# Mutating a minibinder against a Bacillaceae cupin

The target is a cupin from Bacillaceae, with this sequence: MKTESPTNIDFITIEQEGIVGYHKAPVPQLFLVVEGKGWVEGENKQRVTIKSGQGVFWNKGEGHLSGSEMGLTALILQSEELVSPLG

The starting minibinder has this sequence: DNNYGVTTISVYIKKLPDGRYLVRIRMPDGTVFEIIGTKDELKEIVKELEKIEDENREEKIIAIALLIAALLFDGFDIEEFIEEVLKLLKAFQ

In silico complex, binder last:
């Protein structure tokens, strides 16, 4: 988001046992947990736990899904020029 | 996509060639607001949105916080942007 590229910012709430279904990132995407904890799963099908203050970066075209057993809130940033802040 | 138990508030922002911003806000109930204006004009609209009494007030506050953070932030450290959003959300509690 350093540039003037279009940017989408989502605030999502995943309720208990909620799931964001599988889809491919149409542009680079950062998924950041604000409160609570959950899991993410990429194309390697390995589920990784994430919690408040942690996130995942998906490259353009990467398939992924996420969810939470107990609930979470998260920010999702999407922009063509987004680069991973997660090193 | 088969989302279950997920609600979403979305803010889309794009700077236009003439320097104005196109902003689209989508609420969880499917309501969409689309506005074009300068940063100052958009800030005035945010003030008017804060006055609306609505059963979805908390969701409107979140959308407003996301928009304010996006409009204030020029040239960009993602960590600083995220901190500003969280600060605004806390202030509106």

All structures and binding outcomes described here come from computation, and none has been measured.

## I9V and S10L

With I9V and S10L in the binder's first strand, the modelled interface deteriorates relative to the starting design, our first reference. V9 keeps the backbone hydrogen bond that I9 makes with target F11. S10, however, donates or accepts a hydrogen bond at target D10, whereas leucine only grazes target I9 and D10. Replacing a hydroxyl with a hydrocarbon beside a carboxylate is a plausible cost, although the smaller valine may also contribute. The reference stays.

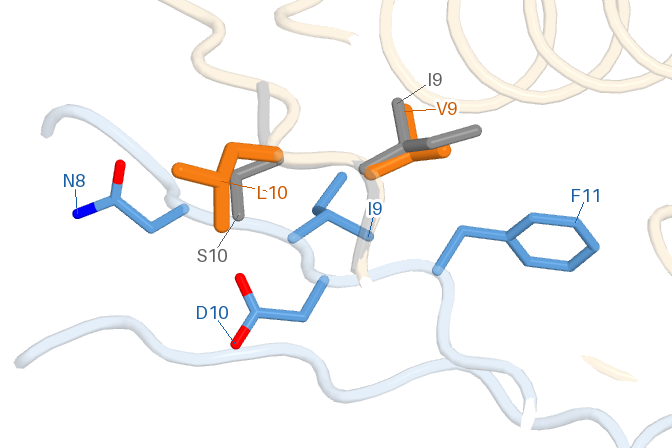
I9V and S10L are shown near target N8, I9, D10 and F11, with old side chains gray, new ones orange and target residues blue. These views use one predicted model apiece and draw its polar contacts as dashes; a bond that most other predictions lack is treated as absent in the text.

## L89Y

Predicted binding is essentially unchanged by L89Y, in helix 3. The leucine hardly reaches target F11, while tyrosine lies against target F11, V34 and E35 and hydrogen-bonds to E35. An aromatic ring with a polar tip looks well matched to this mixed surface, yet the added contacts bring no clear gain in this background. The mutation is not kept.

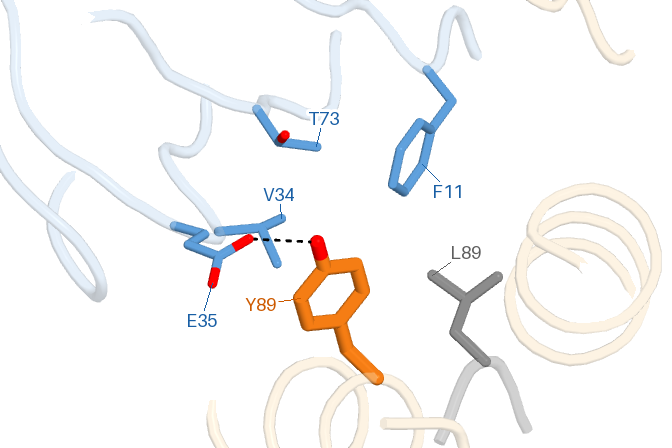
L89Y is shown with target F11, V34, E35 and T73.

## I78E

The variant carrying I78E in helix 3 is superior by the score. Isoleucine rests on target L30 and P85, whereas glutamate lies against target M1 and V83. Elsewhere, binder S10 gains a hydrogen bond to target N8, and binder I13 and I61 meet target I9 and F11 respectively, while binder V85 leaves target L75. No salt bridge appears for E78, so the benefit may come from a resettling of the interface. This variant becomes the reference.

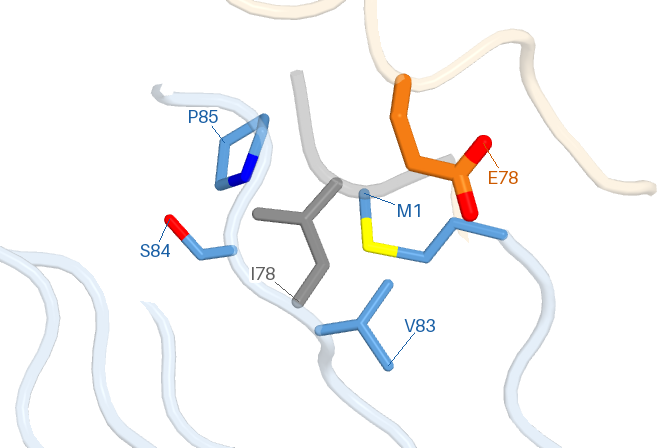
I78E is shown with target M1, V83, S84 and P85, with the old binder superimposed on the new pose.

## L71E and L89M

Combining L71E in helix 2 with L89M in helix 3 gives what is expected to be a weaker binder. L71 only brushes target M1, and glutamate finds no stable partner. M89 touches target V34, as leucine does in this reference. The more telling changes may lie elsewhere: binder I68 loses target L75 and L77, and the bond from binder S10 to target N8 disappears. We cannot assign the loss to either mutation, and neither is kept.

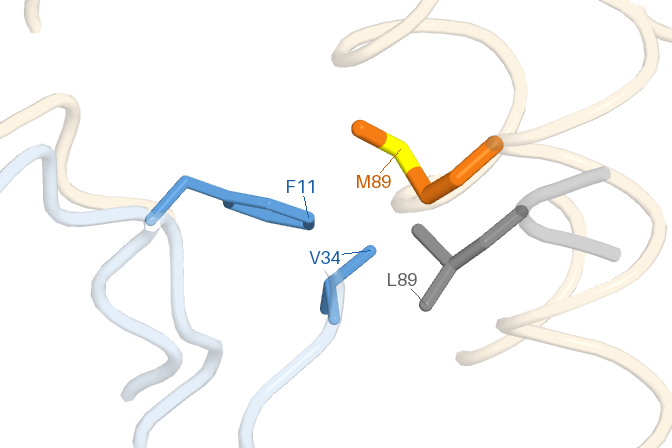
L89M is shown with target F11 and V34.

## V11L and L89Y

The modelled interface improves with V11L in strand 1 and L89Y in helix 3. L11 retains the backbone hydrogen bond to target I9, and its longer side chain now packs against that residue too. Y89 extends leucine's contact with target V34 to E35 and T73, and hydrogen-bonds to E35.

L89Y alone made little difference in the starting design, but the background now includes I78E, so it does not follow that V11L deserves the credit. Both mutations enter the new reference.

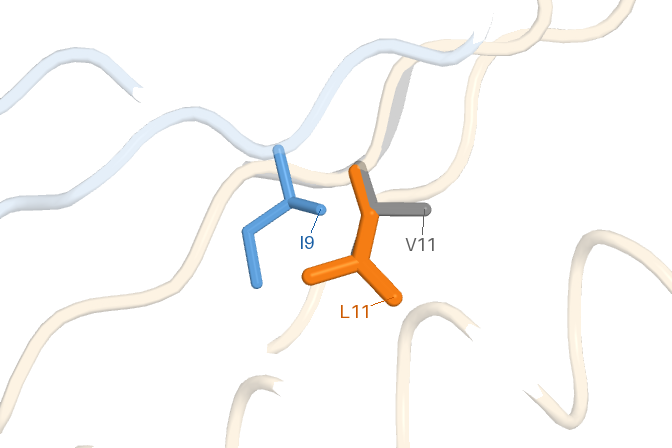
V11L is shown with target I9.

## G5Y and I9N

Predicted binding is greatly reduced by G5Y, in the loop before strand 1, together with I9N in the strand. The backbone hydrogen bonds to target E15 and F11 survive, and Y5 adds packing on E15. However, binder K15 loses its salt bridge to target E4, and binder S10 and I13 lose contacts with target N8 and T7 respectively. Tyrosine may restrict a flexible loop, and asparagine is both more polar and less suited to a strand than isoleucine. Either could be responsible, and both are discarded.

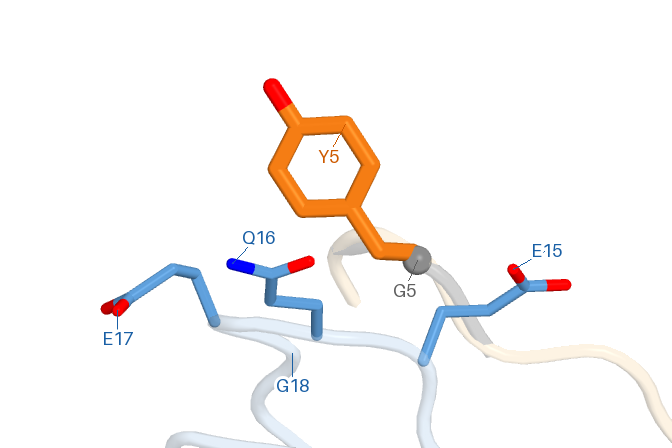
G5Y is shown with target E15, Q16, E17 and G18.

## L11Y

The strand mutation L11Y is far inferior by the score. Like leucine, tyrosine packs on target I9 and keeps the backbone bond to it. Its neighbours fare differently: binder S10 and Y12 lose target N8, and binder I13 loses target T7. The likely inference is that a site accommodating valine or leucine cannot take a large, rigid ring without disturbing the adjacent strand. L11 stays.

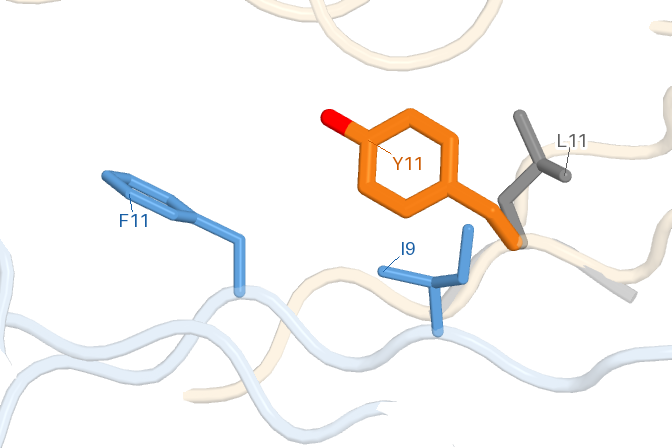
L11Y is shown with target I9 and F11.

## I64M

With I64M in helix 2, the design is expected to be a stronger binder. Both side chains pack on target F11, but methionine is unbranched and flexible, which may let the helix settle better against the ring. Consistent with this, binder I68 gains target L77, and binder F73 gains target T3 and T7. The gain comes despite losing the salt bridge from binder K15 to target E4, the hydrogen bond from binder R57 to target T73, and binder L11's packing on target I9. This variant is the new reference.

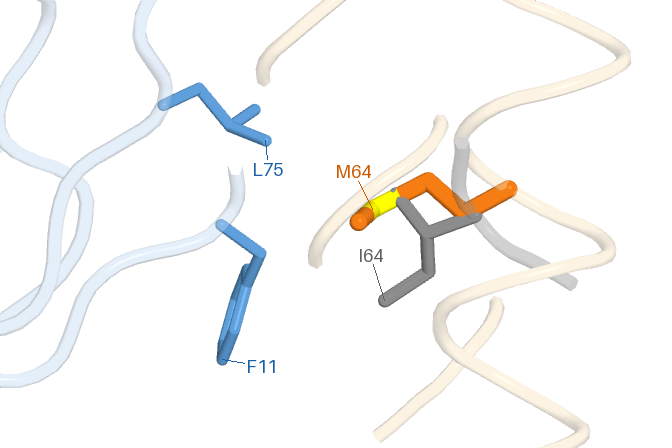
I64M is shown with target F11 and L75.

## F76K

F76K, in the loop between helices 2 and 3, leaves predicted binding about where it was. Phenylalanine and lysine make the same backbone hydrogen bond to target M1. Because that interaction uses the main chain, even exchanging an aromatic group for a charged one appears to matter little. The reference keeps F76.

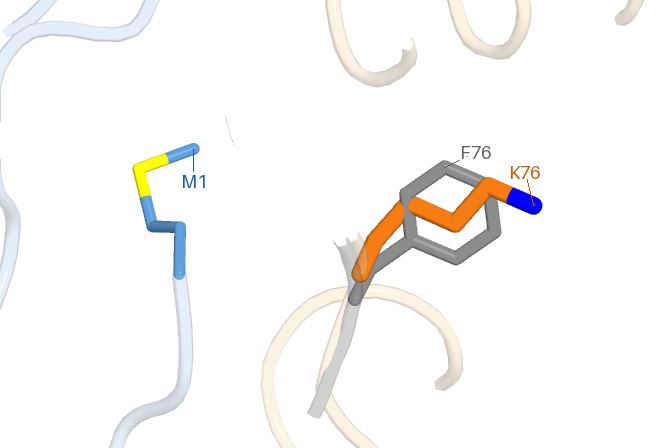
F76K is shown with target M1.

## I9V and L72F

The modelled interface deteriorates sharply with I9V in strand 1 and L72F in helix 2. V9 preserves the backbone bond to target F11. L72 packs on target M1 and makes a backbone bond to target T3, but F72 gives up both and touches target T7 instead. Binder Y12, I13 and I61 also lose contacts. A weakened hold on the start of the target chain is a reasonable explanation, though valine's share is unknown. Neither mutation is retained.

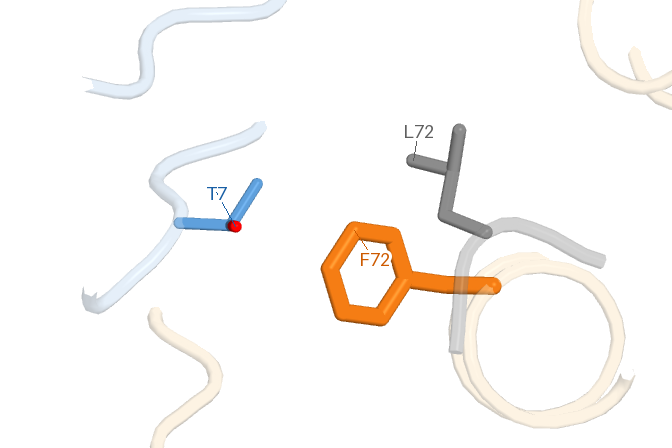
L72F is shown with target T7, with the old binder overlaid on the new pose.

## I9P and L72S

I9P and L72S, at the same strand and helix positions, make a variant expected to be a much weaker binder. The complex cannot be placed reliably, so we can reason only from the old contacts and from chemistry. Proline lacks the amide hydrogen used in strand pairing, which threatens the bond to target F11. Serine cannot reproduce leucine's hydrophobic packing on target M1. The reference stands.

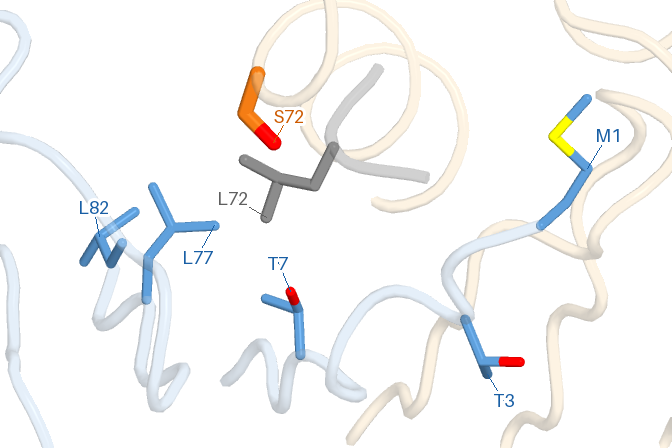
L72S is shown with target M1, T3, T7, L77 and L82.

## A65F

A65F in helix 2 reduces predicted binding severely. Alanine touches target I9, and phenylalanine reaches both I9 and F11. Yet binder I68, one helical turn away, loses target L75 and L77, and binder Y12 loses target N8. The ring probably acts as a wedge where a methyl group already fits, gaining local contact at its neighbours' expense. A65 is retained.

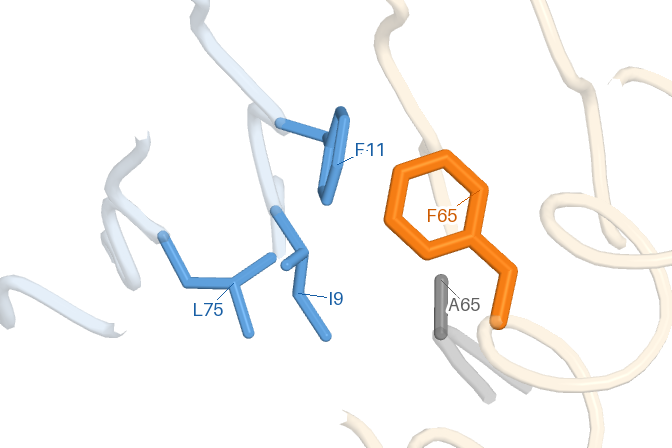
A65F is shown with target I9, F11 and L75.

## F76I

The loop mutation F76I is about level with the reference by the score. The backbone bond to target M1 persists, although binder L72 no longer packs on that residue. Together with F76K, this suggests that the side chain at position 76 matters little. There is no gain to carry forward.

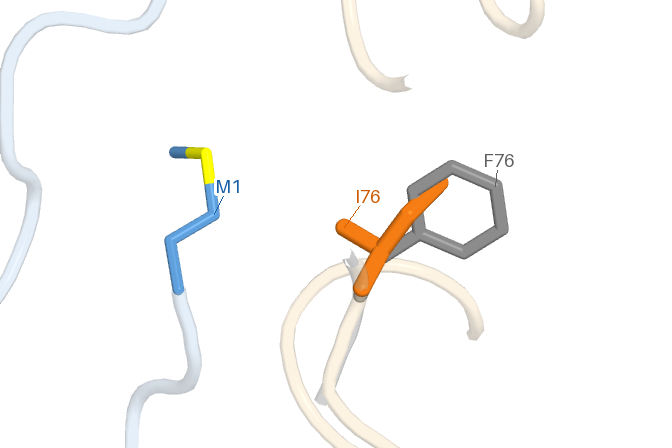
F76I is shown with target M1.

## Y89L

Reverting helix 3 with Y89L causes a large drop in predicted binding. Leucine contacts target V34 and L75, but lacks tyrosine's packing on F11 and E35 and its hydrogen bond to E35. Binder F81 and V85 also lose target L30 and L32 respectively. Tyrosine therefore matters in this background, although it was neutral in the starting design: a residue's value can depend on the mutations around it. Y89 stays.

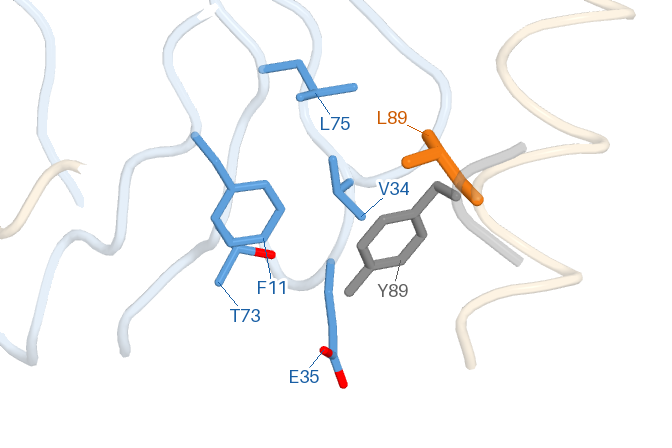
Y89L is shown with target F11, V34, E35, T73 and L75.

## Y89F

Y89F, which removes only the hydroxyl, is inferior by the score. The ring still packs on target F11, V34 and E35, but the hydrogen bond to E35 is gone, and binder L72 and F81 lose target M1. The penalty is smaller than with leucine, suggesting that both ring and hydroxyl contribute in this reference. Tyrosine is kept.

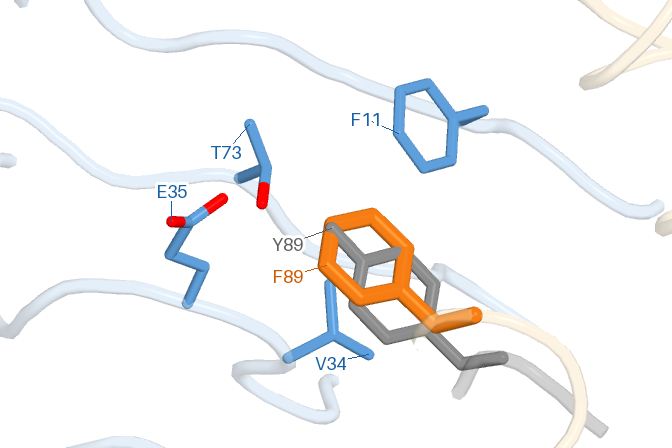
Y89F is shown with target F11, V34, E35 and T73.

## Y89R

With Y89R, the modelled interface deteriorates greatly. One might expect arginine to pair with target E35, but it hydrogen-bonds to target S52 and abandons tyrosine's contacts. Binder M64, A65 and F73 also lose target F11, I9 and T7 respectively. A flexible, charged side chain seems a poor substitute for a ring on this partly hydrophobic patch. The reference is unchanged.

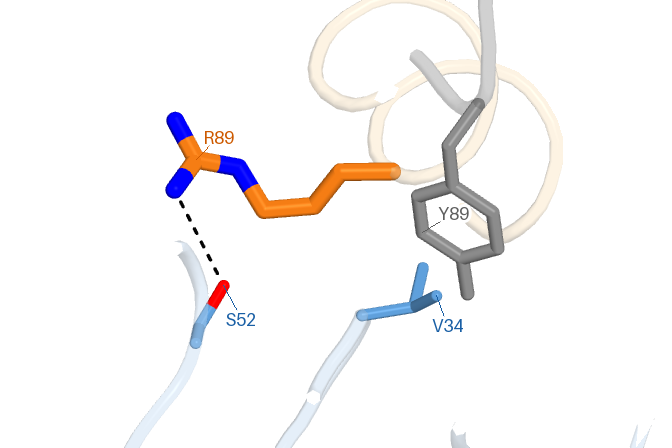
Y89R is shown with target V34 and S52, with the old binder superimposed on the new pose.

## Y4S and G5S

Y4S and G5S, in the loop before strand 1, yield a binder expected to be weaker. The backbone bonds to target I19 and E15 remain, and S5 adds packing on E15. Farther away, binder A65, I68 and F81 lose target I9, L77 and M1 respectively. The local contacts do not explain the decline, and neither mutation is adopted.

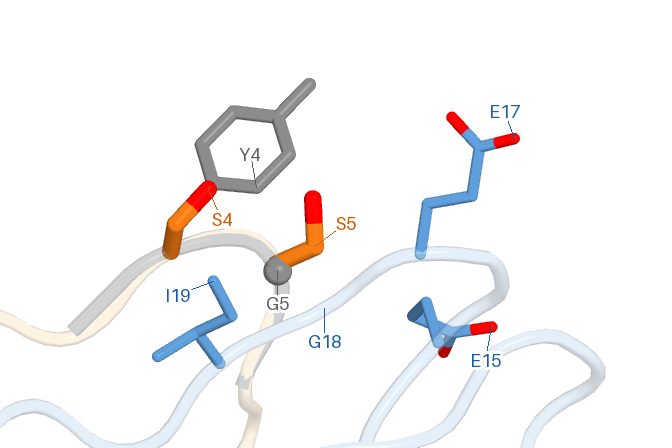
G5S and Y4S are shown with target E15, E17, G18 and I19.

## The resulting design

The best design carries V11L, I64M, I78E and L89Y. It is far superior to the starting design by the score, and its interface is predicted with confidence.

Its sequence is: DNNYGVTTISLYIKKLPDGRYLVRIRMPDGTVFEIIGTKDELKEIVKELEKIEDENREEKIIAMALLIAALLFDGFDEEEFIEEVLKLYKAFQ

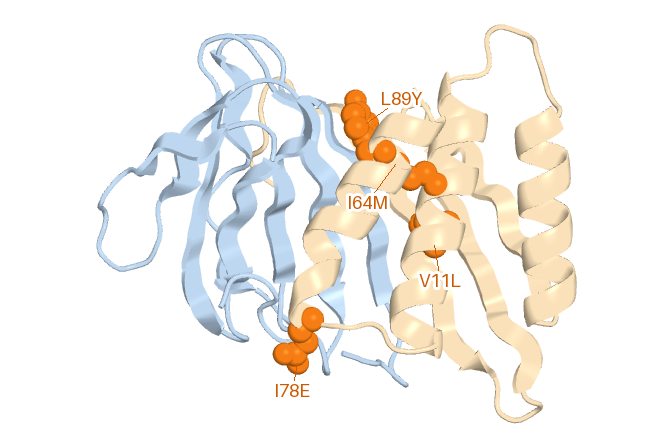
The whole final complex is shown with the target pale blue, the binder pale orange and the side chains that differ from the start as orange spheres.

## What this target wants from a binder

The predictions favor a binder that pairs with an exposed target strand. Binder T7, I9, L11 and I13 make backbone bonds to target T13, F11, I9 and T7 respectively, and Y4 and G5 continue the pairing at target I19 and E15. Binder S10 offers a hydroxyl to target D10. Position 11 suits a medium aliphatic side chain and tolerates tyrosine poorly. Keeping G5, I9 and L72 is prudent, although each was changed only alongside another mutation.

The helices cover the neighbouring hydrophobic surface. The models favor flexible methionine at binder position 64 against target F11, and small alanine at 65 against target I9. Binder I68 covers target I9, L75 and L77, while F81, I82, V85 and L86 supply nonpolar packing around target L30 and L32. Near target M1, binder L72 provides packing, glutamate is preferred to isoleucine at 78, and position 76 accepts varied side chains. Once the other mutations are present, position 89 favors tyrosine, with its ring on target F11 and V34 and its hydroxyl toward E35.

The predictions argue against large rings at binder positions 11 and 65 and against leucine, arginine or, less severely, phenylalanine at 89 in this design. Proline in the pairing strand is also best avoided. An added contact is worth little if it displaces those around it.